Mutating a nanobody against a PepSY-like protein

The target was the putative beta-lactamase-inhibitor-like PepSY-like domain-containing protein from Duncaniella dubosii.

Target sequence: MTGASSYDVLFASGLEIDFDADGNWTDVDAPRGKVLPAGIVPLEIEEQLPDLSTTTGVNEISRDIYGYELELINGQELAFDTTYKFLGFLD

Starting nanobody, numbered sequentially along the chain: QVQLQESGGGLVQPGGSLRLSCAASGSISSFLYTGWYRQAPGKQRELVAAILGDGRTAYADSVKGRFTISRDNAKNTVYLQMNSLKPEDTAVYYCTARDASTHVEYWGQGTQVTVSS

This is the structural model for those sequences.
Amino acid sequence: MTGASSYDVLFASGLEIDFDADGNWTDVDAPRGKVLPAGIVPLEIEEQLPDLSTTTGVNEISRDIYGYELELINGQELAFDTTYKFLGFLD
Amino acid sequence: QVQLQESGGGLVQPGGSLRLSCAASGSISSFLYTGWYRQAPGKQRELVAAILGDGRTAYADSVKGRFTISRDNAKNTVYLQMNSLKPEDTAVYYCTARDASTHVEYWGQGTQVTVSS
């Protein structure tokens, strides 16, 4: 990460948001064992979760130029592209 | 316009292996991802595996541990190594890719995989 900055903000609730040098969020983490607040995961992704997992509880979402990654409460990691298309469980 | 050509399908007994190839007419380093989907008769097309532009790999739960996606950038080719094949893997397998700059999605014509005793 030489030559780039990143910042994080820790909320009183325990929610943490990481940002890139341009101020765009890259990661949103709930405290261990907790789900993210409503409105953080894109609706188009949320709507797919019942068909993809036995749990819809999302602990963390991150994004980059390739798309989105979700970590579920059960530890599964899911990948989606920039158009919210499911790409599979990360290896 | 990018063209994707699958090869390597065929008939194989349960427990056998096949390796599918997807040759691209352009540089595969320009894709956000390249992936494999499959469609059995009467079923919806479903994800099998994807390899992202940075090399991360992802799999459908039903194939994880049995299938491996990989790429050879010099040959502009993505591979799907399919081991421990089951009759349930019988389908037409399609290669797909998404261009990083236009976000256009491309699909191959498909290759048949049949797993039968």

All structures and binding effects here were predicted by a model, and experiments might show otherwise.

The first mutant carried G53S, in CDR2, where the glycine had only grazed target Y66. As a variant of the starting design, it was predicted to be a stronger binder and became the running best. The serine brushed target I65, while binder L32 gained packing against I65 and binder L47 against target G88. The benefit may have come from this resettling of the interface.

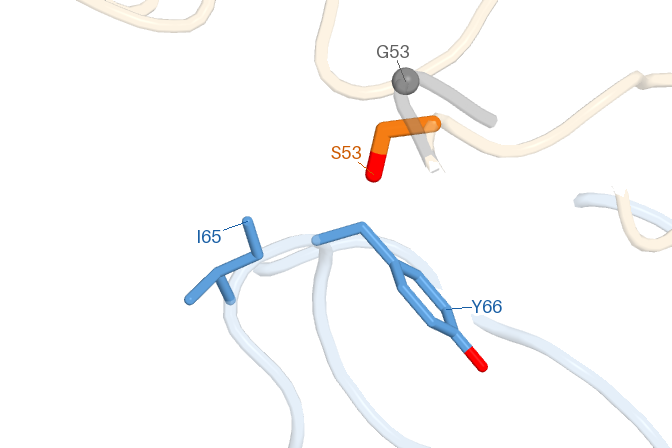
G53S beside target I65 and Y66, with the old side chain gray, the new one orange and target residues blue. Here and below, any dashes link polar atoms that lie close in one sampled model; some don't hold up in repeat predictions, and the text doesn't count them.

Y33F + T57L changed a CDR1 tyrosine that hydrogen-bonded to target D81 and packed against D81 and L87, and a CDR2 threonine that paired backbones with target D91. In the model, the pair rendered the binder far less sticky. No reliable binding pose emerged. Losing the tyrosine hydroxyl was a plausible cause, though the two effects could not be separated.

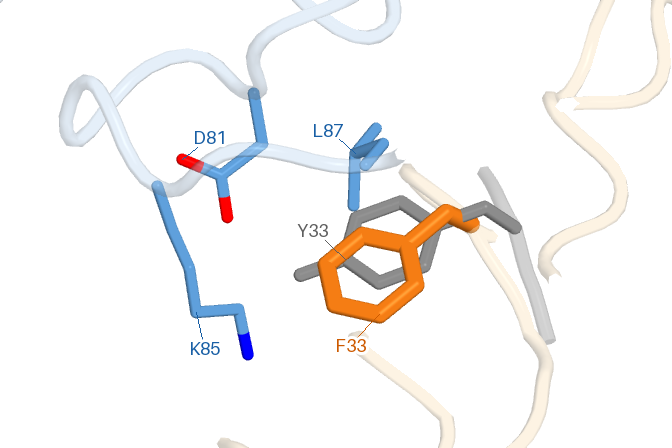
Y33F overlaid on the earlier pose, near target D81, K85 and L87.

R98V replaced a CDR3 arginine that formed a salt bridge with target D81 but lay near the positive target K85. The prediction was a large loss for binding. Valine made no lasting contact and the pose shifted, costing binder Y37 a hydrogen bond to the target F86 backbone and binder L47 its packing against target F86 and G88. In this background, the arginine seemed to help hold the orientation.

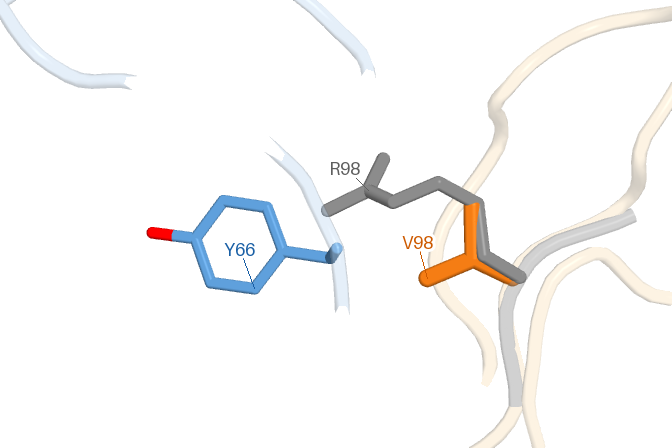
R98V with target Y66, the old binder overlaid on the new pose.

D54F removed a CDR2 aspartate that sat close to another negative charge, target D64. Swapping in phenylalanine was predicted to leave the nanobody a weaker binder. The ring found no steady partner, and although binder S53 gained a hydrogen bond to D64, binder R56 lost its salt bridge there. A hydrophobic ring probably suited this acidic patch too poorly for the relief of repulsion to pay off.

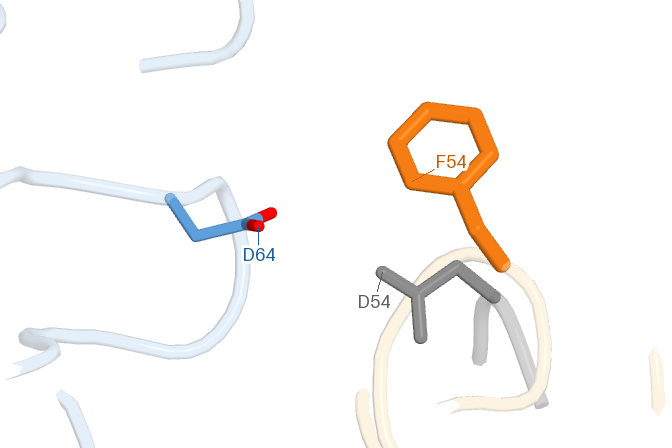
D54F beside target D64.

S53F + R56T altered two CDR2 residues, the serine that brushed target I65 and an arginine salt-bridged to target D64 and E69. Taken together, they appeared in the model to disfavor binding strongly, and the binder could not be placed with confidence. Threonine could not replace those charge pairs, a likely cost, although the bulky phenylalanine may also have interfered.

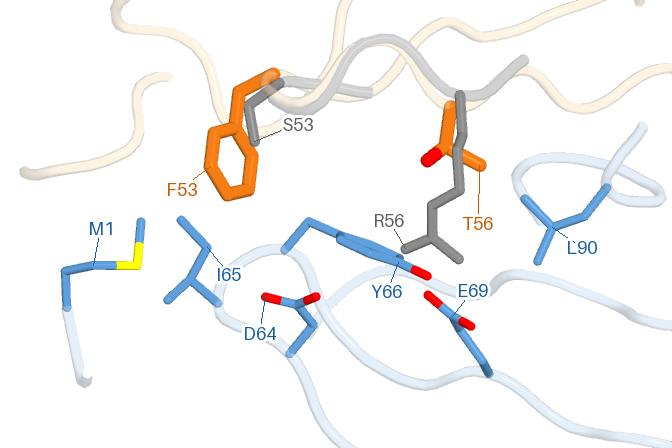
S53F + R56T overlaid on the earlier pose, near target D64, I65, Y66 and E69.

Y33G + L52W exchanged the tyrosine lying against target D81 and L87 and a CDR2 leucine resting on target Y66. This variant was computed to bind far worse and had no dependable pose. Glycine removed a whole side chain while tryptophan added bulk nearby, so a cavity, crowding or both could have been responsible.

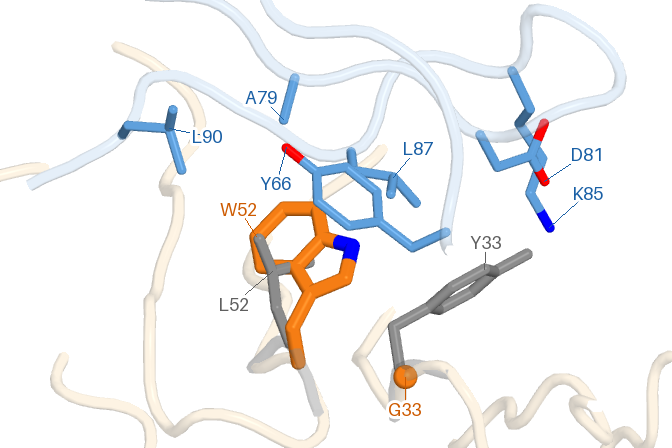
Y33G + L52W overlaid on the earlier pose, near target Y66, D81 and L87.

Y33V + A58N changed the same tyrosine and a CDR2 alanine tucked against target G88 and L90. Compared with the running best, it was a much weaker predicted binder, with no clear placement. Valine could not supply the hydrogen bond to target D81, and asparagine may have been too large and polar for the alanine's niche.

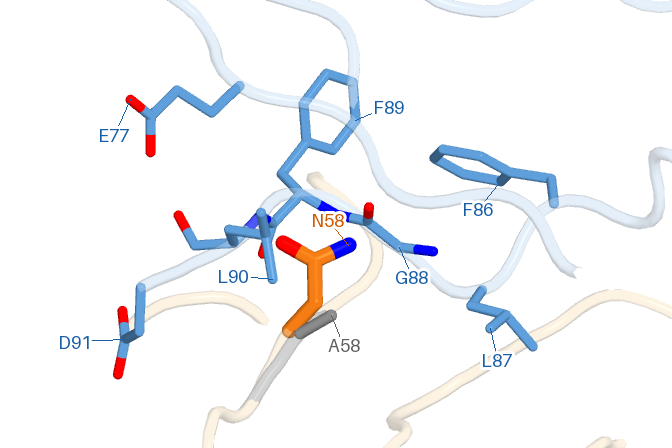
A58N overlaid on the earlier pose, near target L87, G88, F89 and L90.

D54N turned the aspartate near target D64 into a neutral amide of similar size. It made the modelled binder stickier and joined G53S in the running best. N54 hydrogen-bonded to target D64 and E69, while binder R56 traded its salt bridge with D64 for one with target E77 and settled against target L90. Phenylalanine had also removed the charge, so asparagine's advantage probably lay in donating hydrogen bonds to the acids.

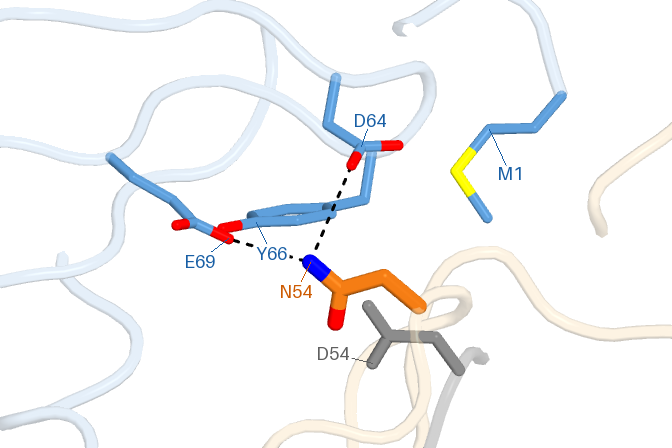
D54N among target D64, Y66 and E69.

R98V was then made in this new background, where the arginine still formed its salt bridge with target D81. By the prediction, it was a non-event for binding, and it was not kept. Valine again made no lasting contact, but the other contacts held. Perhaps the network around binder N54 now fixed the orientation, a reminder that a mutation's effect can depend on the rest of the binder.

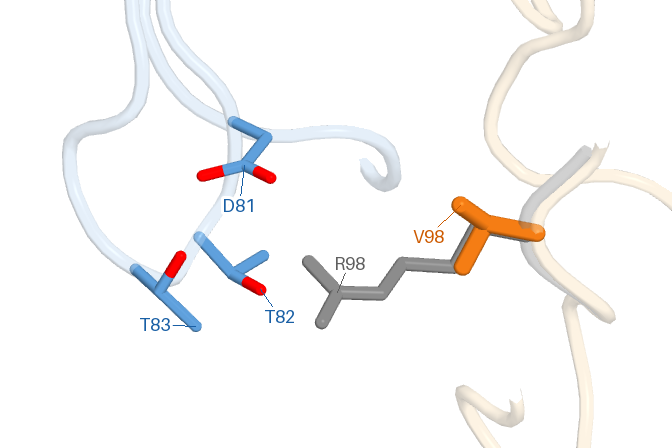
R98V near target D81, T82 and T83.

A50F + H103Y replaced a CDR2 alanine that scarcely reached target L87 and a CDR3 histidine with no steady target contact. Swapping in both was predicted to give a stronger binder, and they entered the running best. F50 packed against L87, which binder L52 now left, while Y103 made no steady contact. Better hydrophobic coverage of L87 was an attractive explanation, but neither mutation was tested alone.

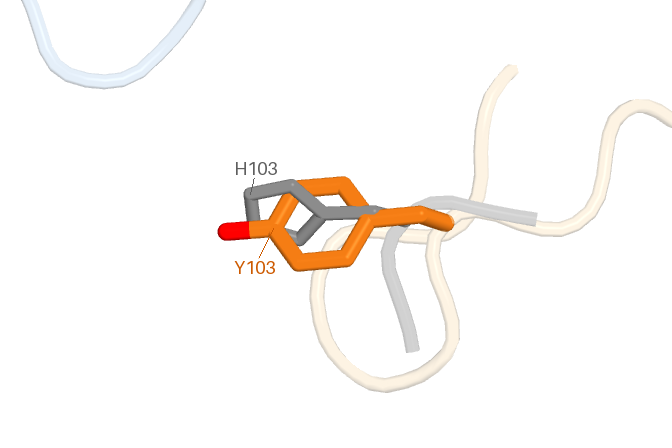
H103Y, with no target residue close enough to be drawn.

L32F + T57G changed a CDR1 leucine that lay against target I65 and Y66, and the threonine whose backbone paired with target D91. Together they appeared to disfavor predicted binding heavily, leaving no trustworthy pose. Glycine may have loosened the backbone pairing, or the phenyl ring may have fitted poorly.

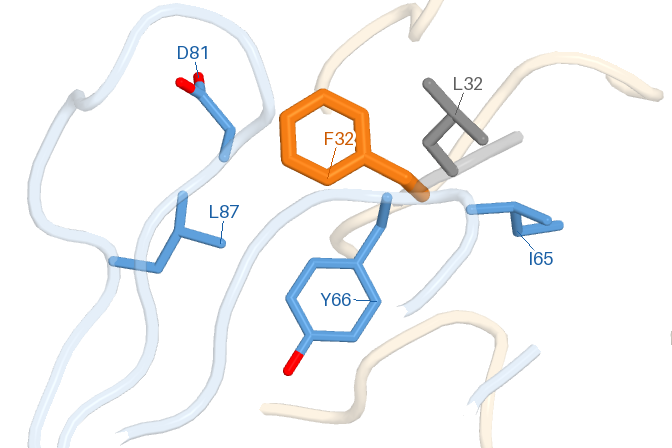
L32F near target I65, Y66, D81 and L87.

L32W changed only that leucine on target I65 and Y66. The variant bound worse in the model. Tryptophan kept both contacts and reached target T82 as well, so the contacts did not explain the decline. Touching more of the target was no guarantee of a better fit.

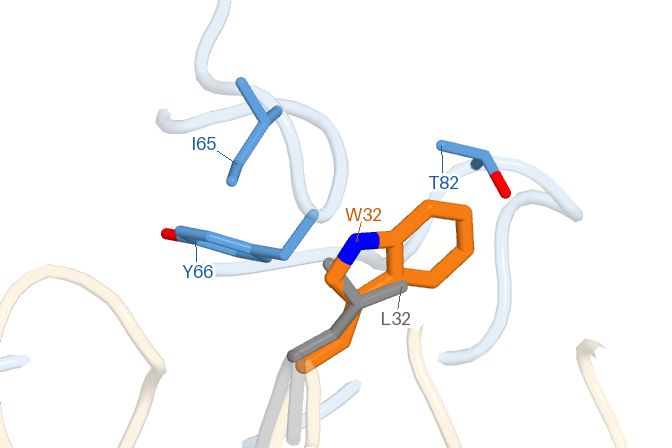
L32W beside target I65, Y66 and T82.

Y59H replaced a CDR2 tyrosine that shared a backbone hydrogen bond with target F89 and leaned on target D91. As a variant of the running best, it was predicted to be about equally effective and was not adopted. Histidine preserved both contacts, and it and binder T57 each gained a hydrogen bond to D91. Binder K64, however, lost its hold on target L90 and D91, so the changes may have cancelled out.

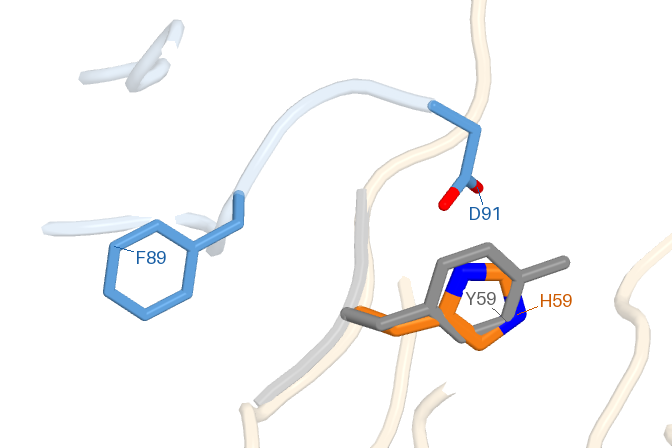
Y59H beside target F89 and D91.

Y33R put a positive charge in place of the tyrosine that bonded to target D81 and covered target L87. It rendered the modelled binder far less sticky, without a convincing pose. Although arginine can pair with aspartate, this site apparently needed the tyrosine's combination of a flat packing surface and a well-placed hydroxyl.

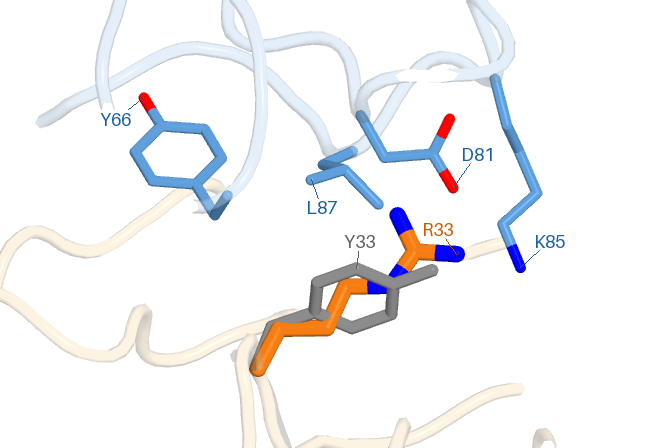
Y33R overlaid on the earlier pose, near target Y66, D81, K85 and L87.

R56Y removed the arginine that now bridged target E69 and E77 and lay against target L90. The computed result was a large loss for binding, and the binder's position became uncertain. Tyrosine offered packing surface but no charge, suggesting that the glutamates needed a positive partner.

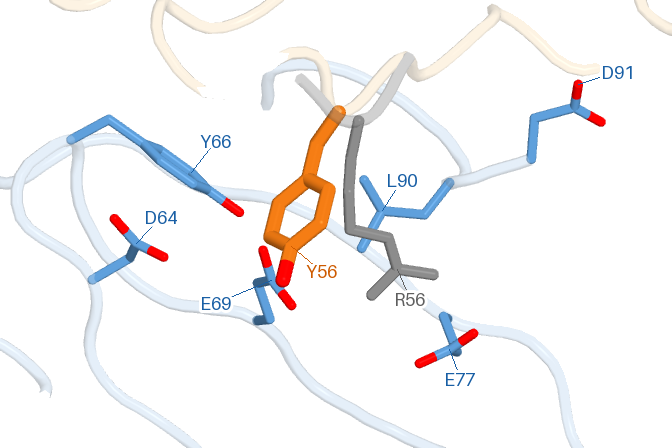
R56Y overlaid on the earlier pose, near target D64, E69, E77 and L90.

T57Y enlarged the residue whose backbone bonded to target D91. The swap was expected to leave the binder about as good as before, and the running best stayed unchanged. The backbone bond survived, though binder A58 lost contact with target L90. Because that bond used main-chain atoms, the position could plausibly accept at least some other side chains.

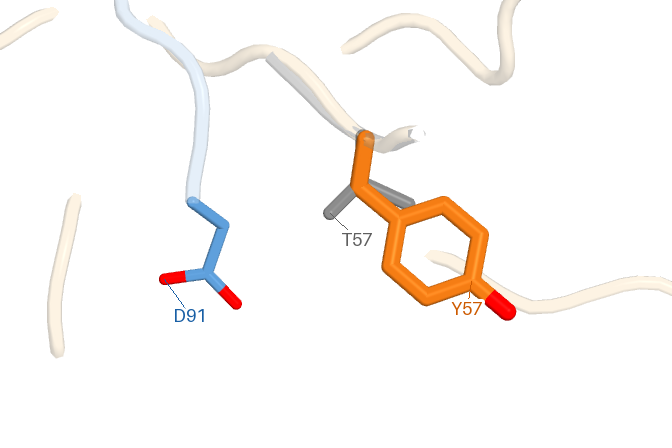
T57Y beside target D91.

L52A shortened the CDR2 leucine resting on target Y66. Taken on its own, it appeared to disfavor binding greatly in the prediction, and no well-defined complex resulted. A methyl group was probably too short to preserve the hydrophobic contact with the aromatic ring.

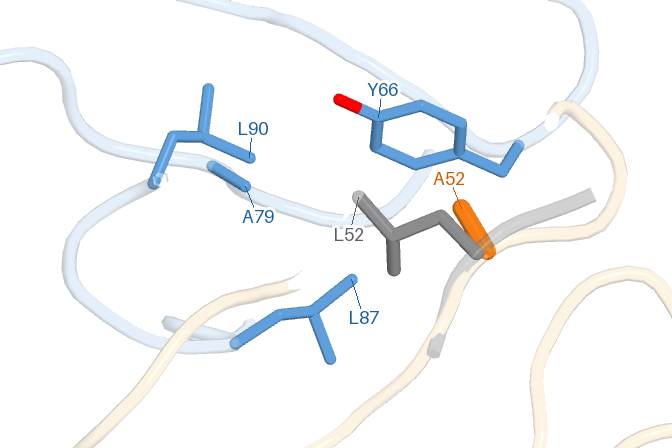
L52A overlaid on the earlier pose, near target Y66, A79, L87 and L90.

N54D + A58V reverted the asparagine bonded to target D64 and E69 and enlarged the alanine against target G88 and L90. The variant was predicted to bind far worse and lacked a reliable pose. Restored repulsion probably contributed, given the earlier single mutation at position 54, and the branched valine may have crowded the target strand.

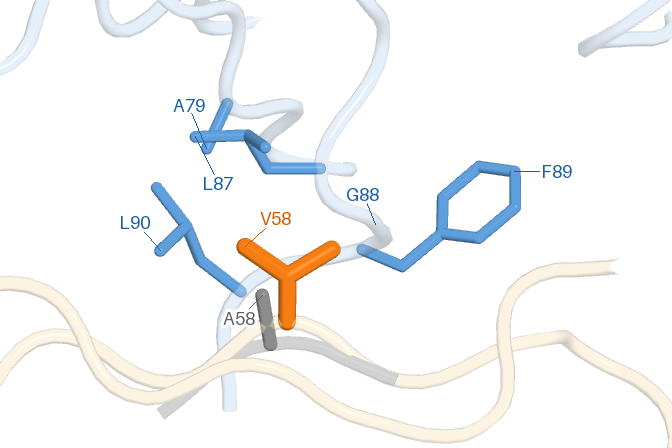
A58V overlaid on the earlier pose, near target L87, G88, F89 and L90.

R56D reversed the charge of the arginine that engaged target E69, E77 and L90. Against the running best, it was a far weaker binder in the model. The nanobody took a different pose, with D56 against target F11 and S13 and hydrogen-bonded to target A12 and S13. Repulsion from the glutamates probably disfavored the original arrangement.

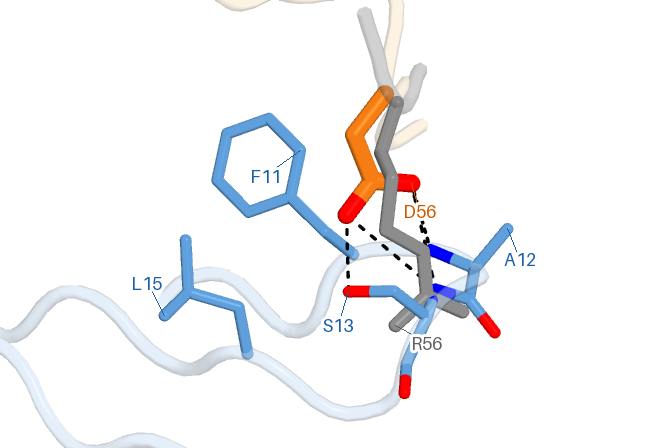
R56D near target F11, A12, S13 and L15, the old binder overlaid on the new pose.

The best design overall carried A50F + G53S + D54N + H103Y. It was predicted to bind far better than the starting nanobody, with a confidently modelled interface.

Final sequence: QVQLQESGGGLVQPGGSLRLSCAASGSISSFLYTGWYRQAPGKQRELVAFILSNGRTAYADSVKGRFTISRDNAKNTVYLQMNSLKPEDTAVYYCTARDASTYVEYWGQGTQVTVSS

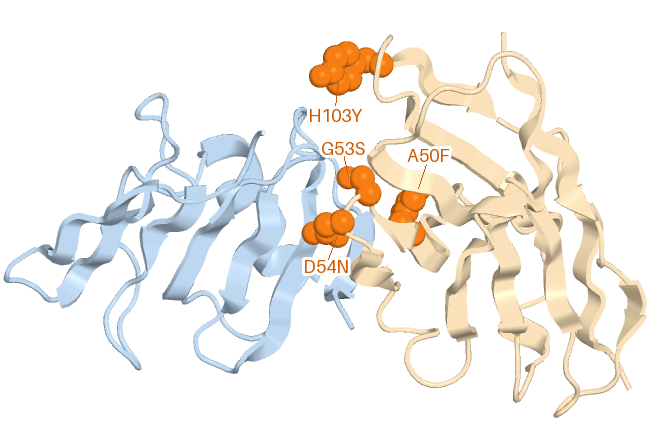
The final complex, with the target pale blue, the binder pale orange and side chains that differ from the start as orange spheres.

The predictions favored a binder that met the target's acidic patch of D64, E69 and E77 with a neutral hydrogen-bond donor at position 54 and arginine at 56. They also favored well-fitted hydrophobic contacts: leucine at 32 on target I65 and Y66, leucine at 52 on Y66, and tyrosine at 33 covering target L87 while bonding to target D81. Serine was preferred to glycine at 53, and phenylalanine at 50, on L87, was favored in combination with tyrosine at 103. Binder residues 57 to 59 ran along target G88 to D91, where the backbone bonds tolerated T57Y or Y59H.

The changes to avoid, by these predictions, were acidic or aromatic residues at binder positions 54 and 56, extra bulk at 32, a shortened side chain at 52 and replacement of Y33. Keeping A58 small also looked prudent, although it was only changed alongside other mutations.